A protein surface that sets exposed aromatic rings among charged side chains poses an awkward chemical problem. A binder has to shield the rings from water, yet any charge that it buries along with them needs a new partner to make up for the water lost. The site considered here, on 50S ribosomal protein L30 from Candidatus Woesearchaeota, was of this kind.

The target sequence was: MAKKQKAQDQQVVGEDSTLKELRQKITDNKVVLGTERVLKALREQAVERVLVARNCPDQIRNDLVHYAALVNIPIITLGLNNEELGVFCKKNFFVSVLATQ

The starting design was a minibinder of 78 residues: GLSEEEKARIVKKIIEYNAEDYKKGPEYAKEFEKILKGAGSPEAVEKMLELDKKMFVKEYGMTPEEYERYLERIKRQQ

All structures and changes in binding described here were predicted by computation, and none was observed in an experiment.

In the starting model, the binder's helices 1, 3 and 4 gathered around a target loop bearing K91, N92, F93 and F94. Helix 3 also met the target stretch from L33 to R37, while helix 4 reached the target's N82 and E83. Each mutant was made from, and compared with, the working design, meaning the best sequence up to that point.

The first mutant carried M55Y, in helix 3, and its predicted affinity stood far below that of the starting design. The binder's M55 had only grazed target R37, and with tyrosine there the binder could not be placed reliably on the target. So slight a contact did not explain the loss, although a rigid ring may have fitted poorly where a flexible chain had been.

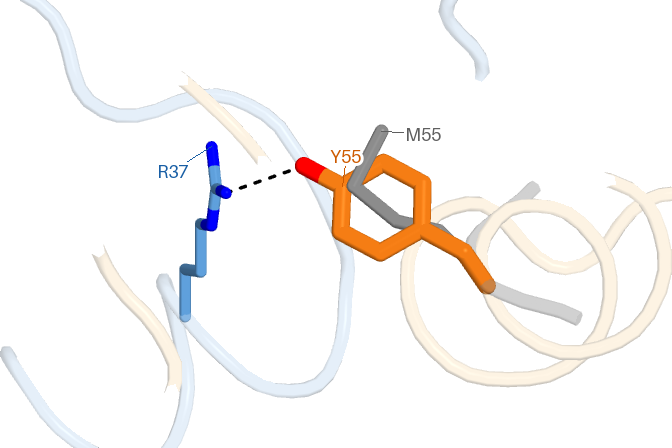
The M55Y replacement beside target R37, with the old side chain in gray, the new one in orange and the target in blue, as in all the close-ups. These views use one predicted model apiece and draw its polar contacts as dashes; a bond that most other predictions lack is treated as absent in the text.

For Y60T in helix 3 with R69H in helix 4, the prediction was much weaker binding. The binder's Y60 had lain against target L33, G34 and F93 and made a hydrogen bond to the backbone of L33, while its R69 had rested on target F94. No dependable bound structure emerged for the mutant. Both new side chains were shorter and probably fell short of these partners, but their effects could not be separated.

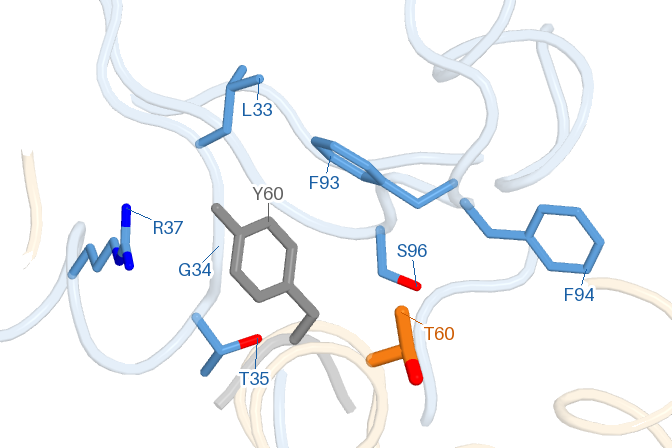
Y60T, laid onto the earlier design's pose, with target L33, G34, R37 and F93 among the surrounding residues.

With K24H in helix 1 and E59Q in helix 3, the modelled interaction was severely undermined. The binder's K24 had merely brushed target V31 and R37, whereas its E59 had formed a salt bridge with R37 and backbone hydrogen bonds with target T35 and E36. Glutamine has nearly the shape of glutamate but no charge, so loss of the salt bridge was a plausible cause. The mutant's position on the target was uncertain, however, and K24H may have contributed.

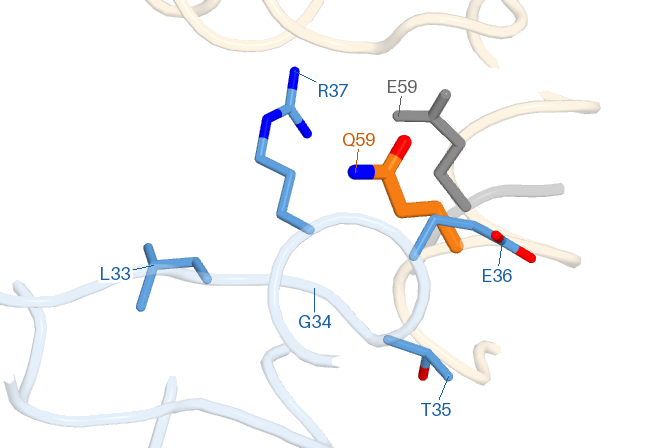
E59Q beside the target stretch from L33 to R37.

Taken together, D21Y in helix 1 and F56L in helix 3 appeared in the prediction to disfavor binding strongly. The binder's D21 had formed a salt bridge with target K91 and a backbone hydrogen bond to target R37, and both D21 and F56 had touched target F93. The mutant gave no trustworthy complex. Tyrosine at position 21 removed a charge and added bulk, while leucine at 56 removed a ring, and this result alone could not show which mattered.

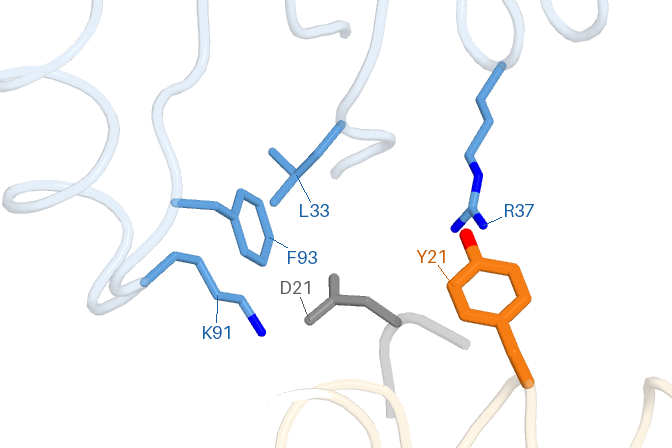
D21Y, laid onto the earlier design's pose, near target L33, R37, K91 and F93.

Predicted affinity after F56L alone stood above that of the working design. Leucine kept the contact with target F93 that phenylalanine had made, although the binder's Y60 lost its hydrogen bond to the backbone of target L33. The smaller hydrophobic side chain may have let helix 3 settle more comfortably against F93. The result also implicated D21Y, alone or in combination, in the preceding loss. F56L was carried forward into the working design.

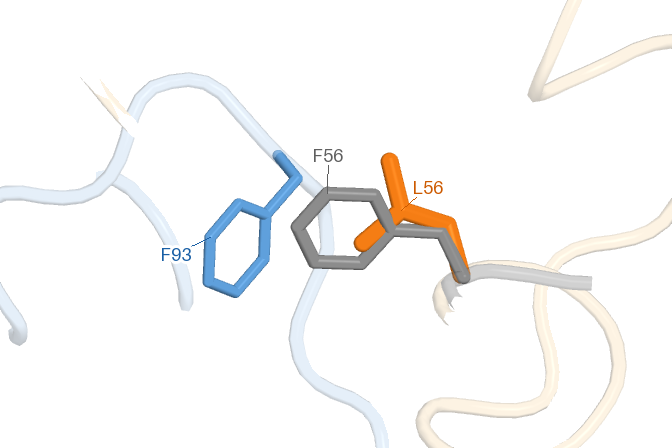
F56L next to target F93.

For E59H, in helix 3, the computed verdict was much worse binding. Glutamate had paired with target R37 and bonded through its backbone to the backbones of target T35 and E36. Histidine kept the backbone bond to T35, touched E36 and made a different hydrogen bond to it, but lost the salt bridge. Elsewhere, the binder's D21 gained packing against target K91. As with the mutant containing E59Q, a likely inference was that a largely neutral side chain could not stand in for a negative charge near R37.

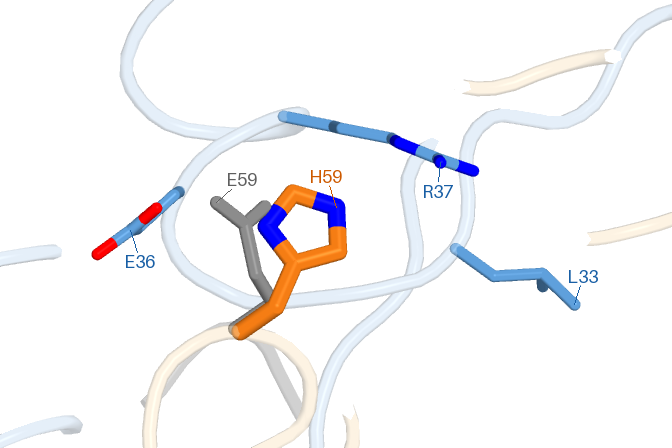
E59H with target L33, E36 and R37.

When Y60W in helix 3 was combined with E66D in helix 4, the predicted interaction was greatly weakened. Tryptophan covered target L33, G34, R37 and F93 as tyrosine had, but lacked the hydrogen bond that Y60 made to R37 in the working design. Aspartate preserved the hydrogen bond to target N82 and the contact with target F94. The binder's Y70 even gained a contact with F94, and its R73 a hydrogen bond to the backbone of target N92. The missing hydroxyl, the larger ring or the shorter acid may have been responsible, but the contacts did not fully account for so large a loss.

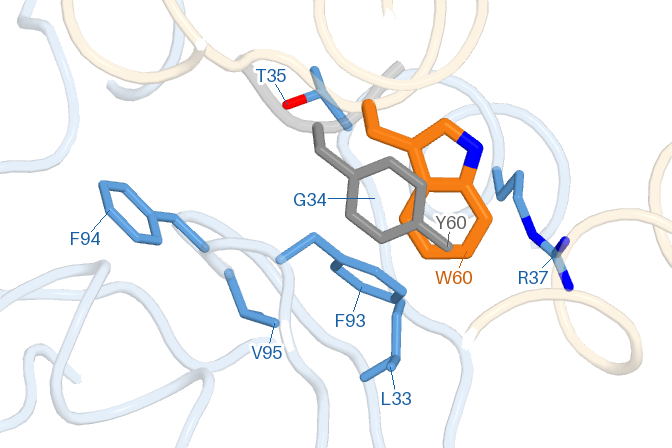
Y60W among target residues including L33, G34, R37 and F93.

As a pair, E66W and Q77N, both in helix 4, were predicted to disfavor binding heavily. The binder's E66 had hydrogen-bonded to target N82 while lying against target F94, and its Q77 had only skimmed target N92 in the working design. No bound arrangement could be assigned with confidence. Exchanging a well-engaged carboxylate for a bulky indole seemed the likelier cause, although neither replacement was tested alone.

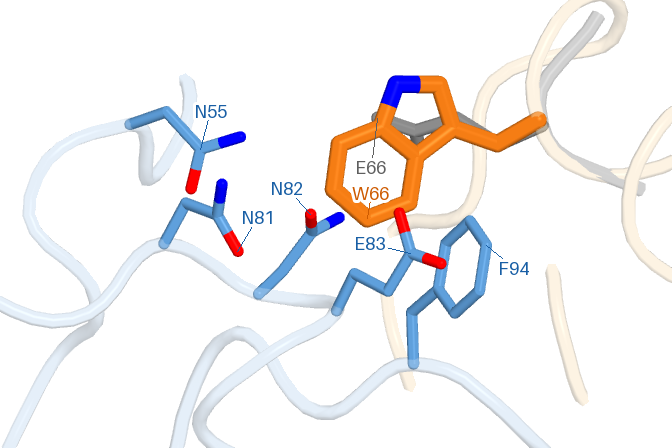
E66W, laid onto the earlier design's pose, with nearby target residues including N82, E83 and F94.

After P26Y, in a binder loop, and K58Y, in helix 3, computed affinity fell far below that of the working design. P26 had made no lasting contact with the target, and K58 had scarcely reached target E36, yet the mutant could not be positioned reliably. The contacts offered no explanation. Proline restricts the backbone, so its removal may have altered the loop and the placement of the adjoining helices.

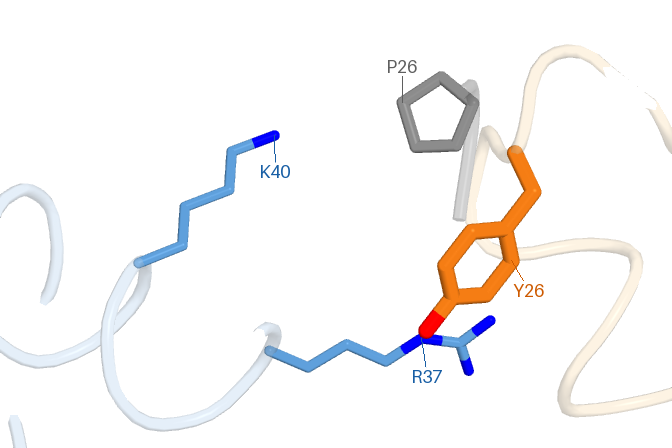
P26Y, laid onto the earlier design's pose, with target R37 and K40.

For M62Y, in the loop after helix 3, with R73F, in helix 4, the prediction was a large loss of binding. Tyrosine kept methionine's contact with target F94 and added a hydrogen bond to its backbone. Phenylalanine lay against target E83 and F94, but the salt bridge from R73 to E83 was gone. Around target R37, the binder's D21 gained a salt bridge and its E59 gained packing, while its Y60 lost a hydrogen bond. Binder K24 also formed a hydrogen bond to target N29. Placing a nonpolar ring against the charge of E83 may have outweighed these additions, though M62Y could not be cleared of blame.

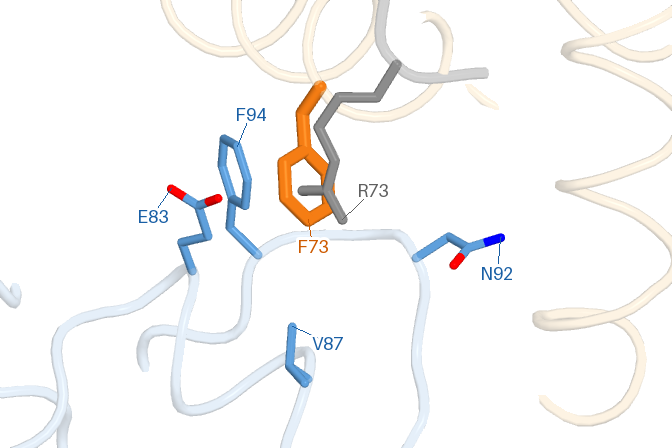
R73F with target E83, V87, N92 and F94.

Owing to E66S, in helix 4, the modelled interaction was sharply undermined. Glutamate had spanned target N82 and F94, and with serine the complex was no longer well defined. Serine can form hydrogen bonds, but it was probably too short to reach N82 or to cover much of F94. This single replacement showed that position 66 was sensitive in its own right.

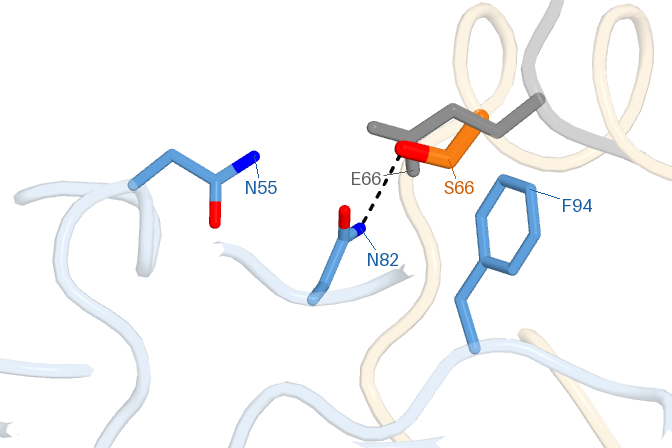
E66S with target N55, N82 and F94.

Taken on its own, R69Y in helix 4 appeared in the model to disfavor binding strongly. In the working design, R69 had rested on target F94 and formed a salt bridge with target E83. The mutant yielded no credible binding geometry. Arginine offers a hydrocarbon stem for a ring and a positive tip for an acid, and tyrosine could presumably have supplied only the packing.

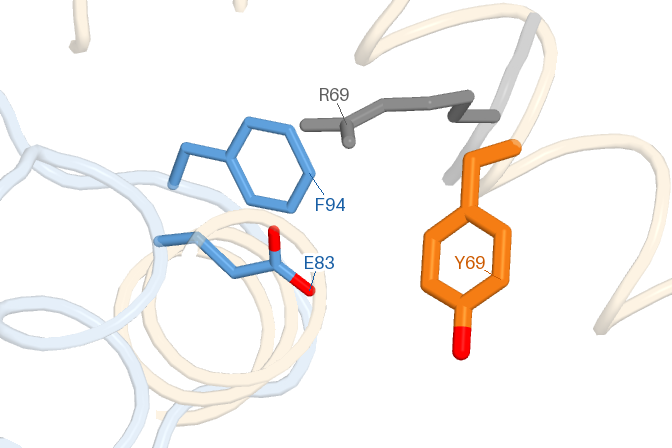
R69Y, laid onto the earlier design's pose, beside target E83 and F94.

Expected affinity after Y60S, in helix 3, lay far below that of the working design. The tyrosine had fitted against target L33, G34, R37 and F93 and hydrogen-bonded to R37, and without it the binder's placement became uncertain. Serine retained a hydroxyl but had no ring to fill the space or hold that hydroxyl out toward the target. Together with the mutants containing threonine and tryptophan, this suggested that the site suited both the size and the polar tip of tyrosine.

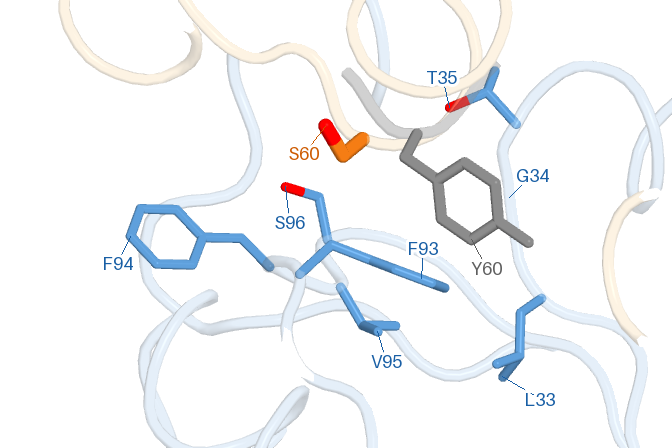
Y60S among target residues including L33, G34, F93 and V95.

For E66M, in helix 4, the computed call was much worse binding. Methionine had roughly the length needed to follow glutamate across target F94, but no carboxylate to accept a hydrogen bond from target N82, and no reliable complex was obtained. Every departure from E66, whether to aspartate, tryptophan, serine or methionine, had accompanied a large predicted loss, consistent with a need for both reach and an acidic end.

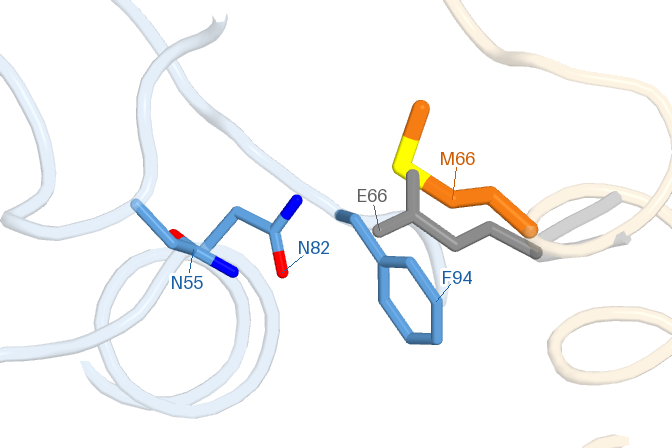
E66M with target N55, N82 and F94.

With Y17D in helix 1 and G25M in the following loop, the predicted interaction was reinforced. Tyrosine had simply leaned on target N92, whereas aspartate formed a hydrogen bond to it. Methionine lay against target R37, which glycine had hardly touched. The binder's D21 lost its backbone hydrogen bond to R37, and its Y60 also ceased to hydrogen-bond to that residue. A polar partner for the amide of N92, added cover for R37, or both may have outweighed these losses. The two replacements joined F56L in the working design.

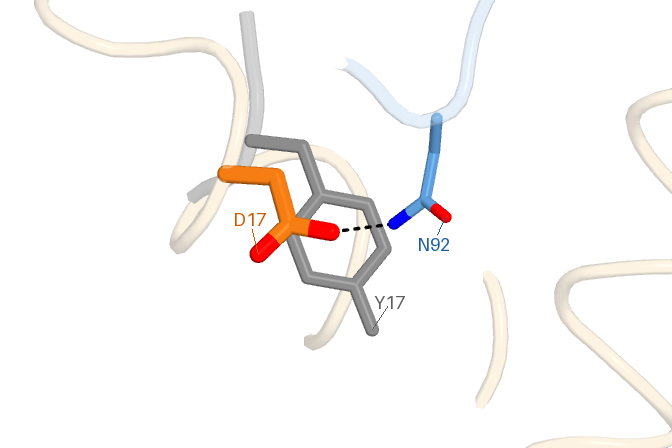
Y17D next to target N92.

By itself, K24E in helix 1 was predicted to favor binding. Lysine had made only glancing contact with target N29, whereas glutamate formed a salt bridge with target R37. The binder's Y60 also regained its hydrogen bond to R37 and came to rest against target V95. Reversing the charge probably gave the arginine a complementary partner, which neither lysine nor the histidine tried earlier could provide. K24E was retained.

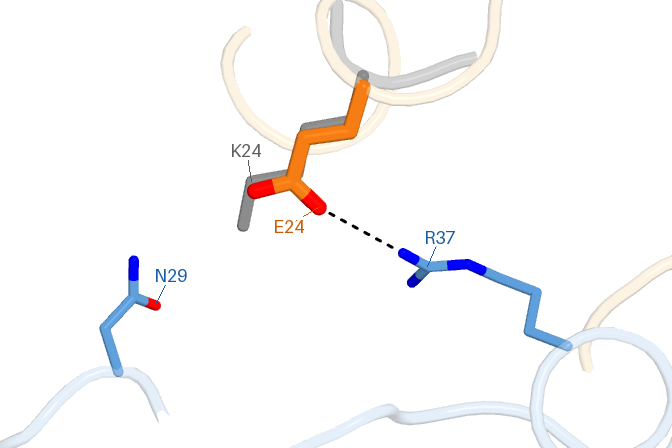
K24E with target N29 and R37.

The best design overall therefore carried Y17D, K24E, G25M and F56L. It was predicted to bind far better than the starting design, and its interface was modelled with confidence.

Its sequence was: GLSEEEKARIVKKIIEDNAEDYKEMPEYAKEFEKILKGAGSPEAVEKMLELDKKMLVKEYGMTPEEYERYLERIKRQQ

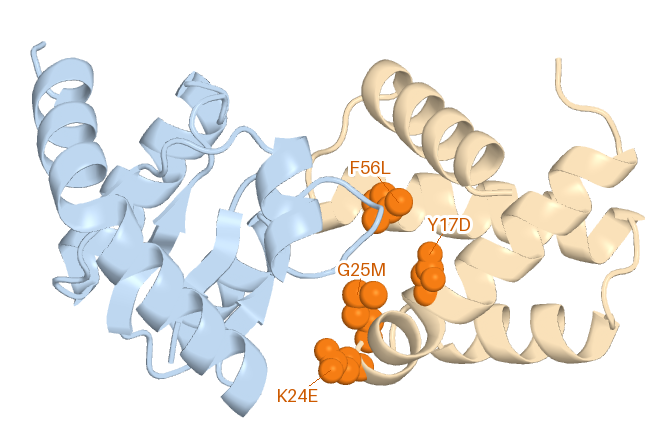
The whole final complex, with the target in pale blue, the binder in pale orange and the side chains changed by Y17D, K24E, G25M and F56L as orange spheres.

For this target, the predictions favored a binder that covered the loop's aromatic rings and supplied matching polar partners around them. Target F93 was enclosed by the binder's N18, L56, Y60 and Y70, with leucine preferred to phenylalanine at 56 and tyrosine the best residue tried at 60. Target F94 was covered by the binder's M62, E66 and R69. The latter two appeared to need long side chains with charged ends, an acid at 66 for target N82 and a base at 69 for target E83, which also paired with binder R73.

On the other side of the site, the predictions favored acids, with binder D21 facing target K91 and binder E24 facing target R37. Glutamate was also preferred at binder position 59, although in the final model it held the backbone of target T35 and E36 without its earlier salt bridge. Target N92 received hydrogen bonds from the binder's D17, R73 and Q77, with the benefit of D17 seen only alongside M25. The predictions argued against shortening the side chains at binder positions 60 and 66, against removing charges that had partners on the target, and against adding bulky aromatic rings, since every mutant that introduced one fared much worse, even where the original residue had scarcely touched the target.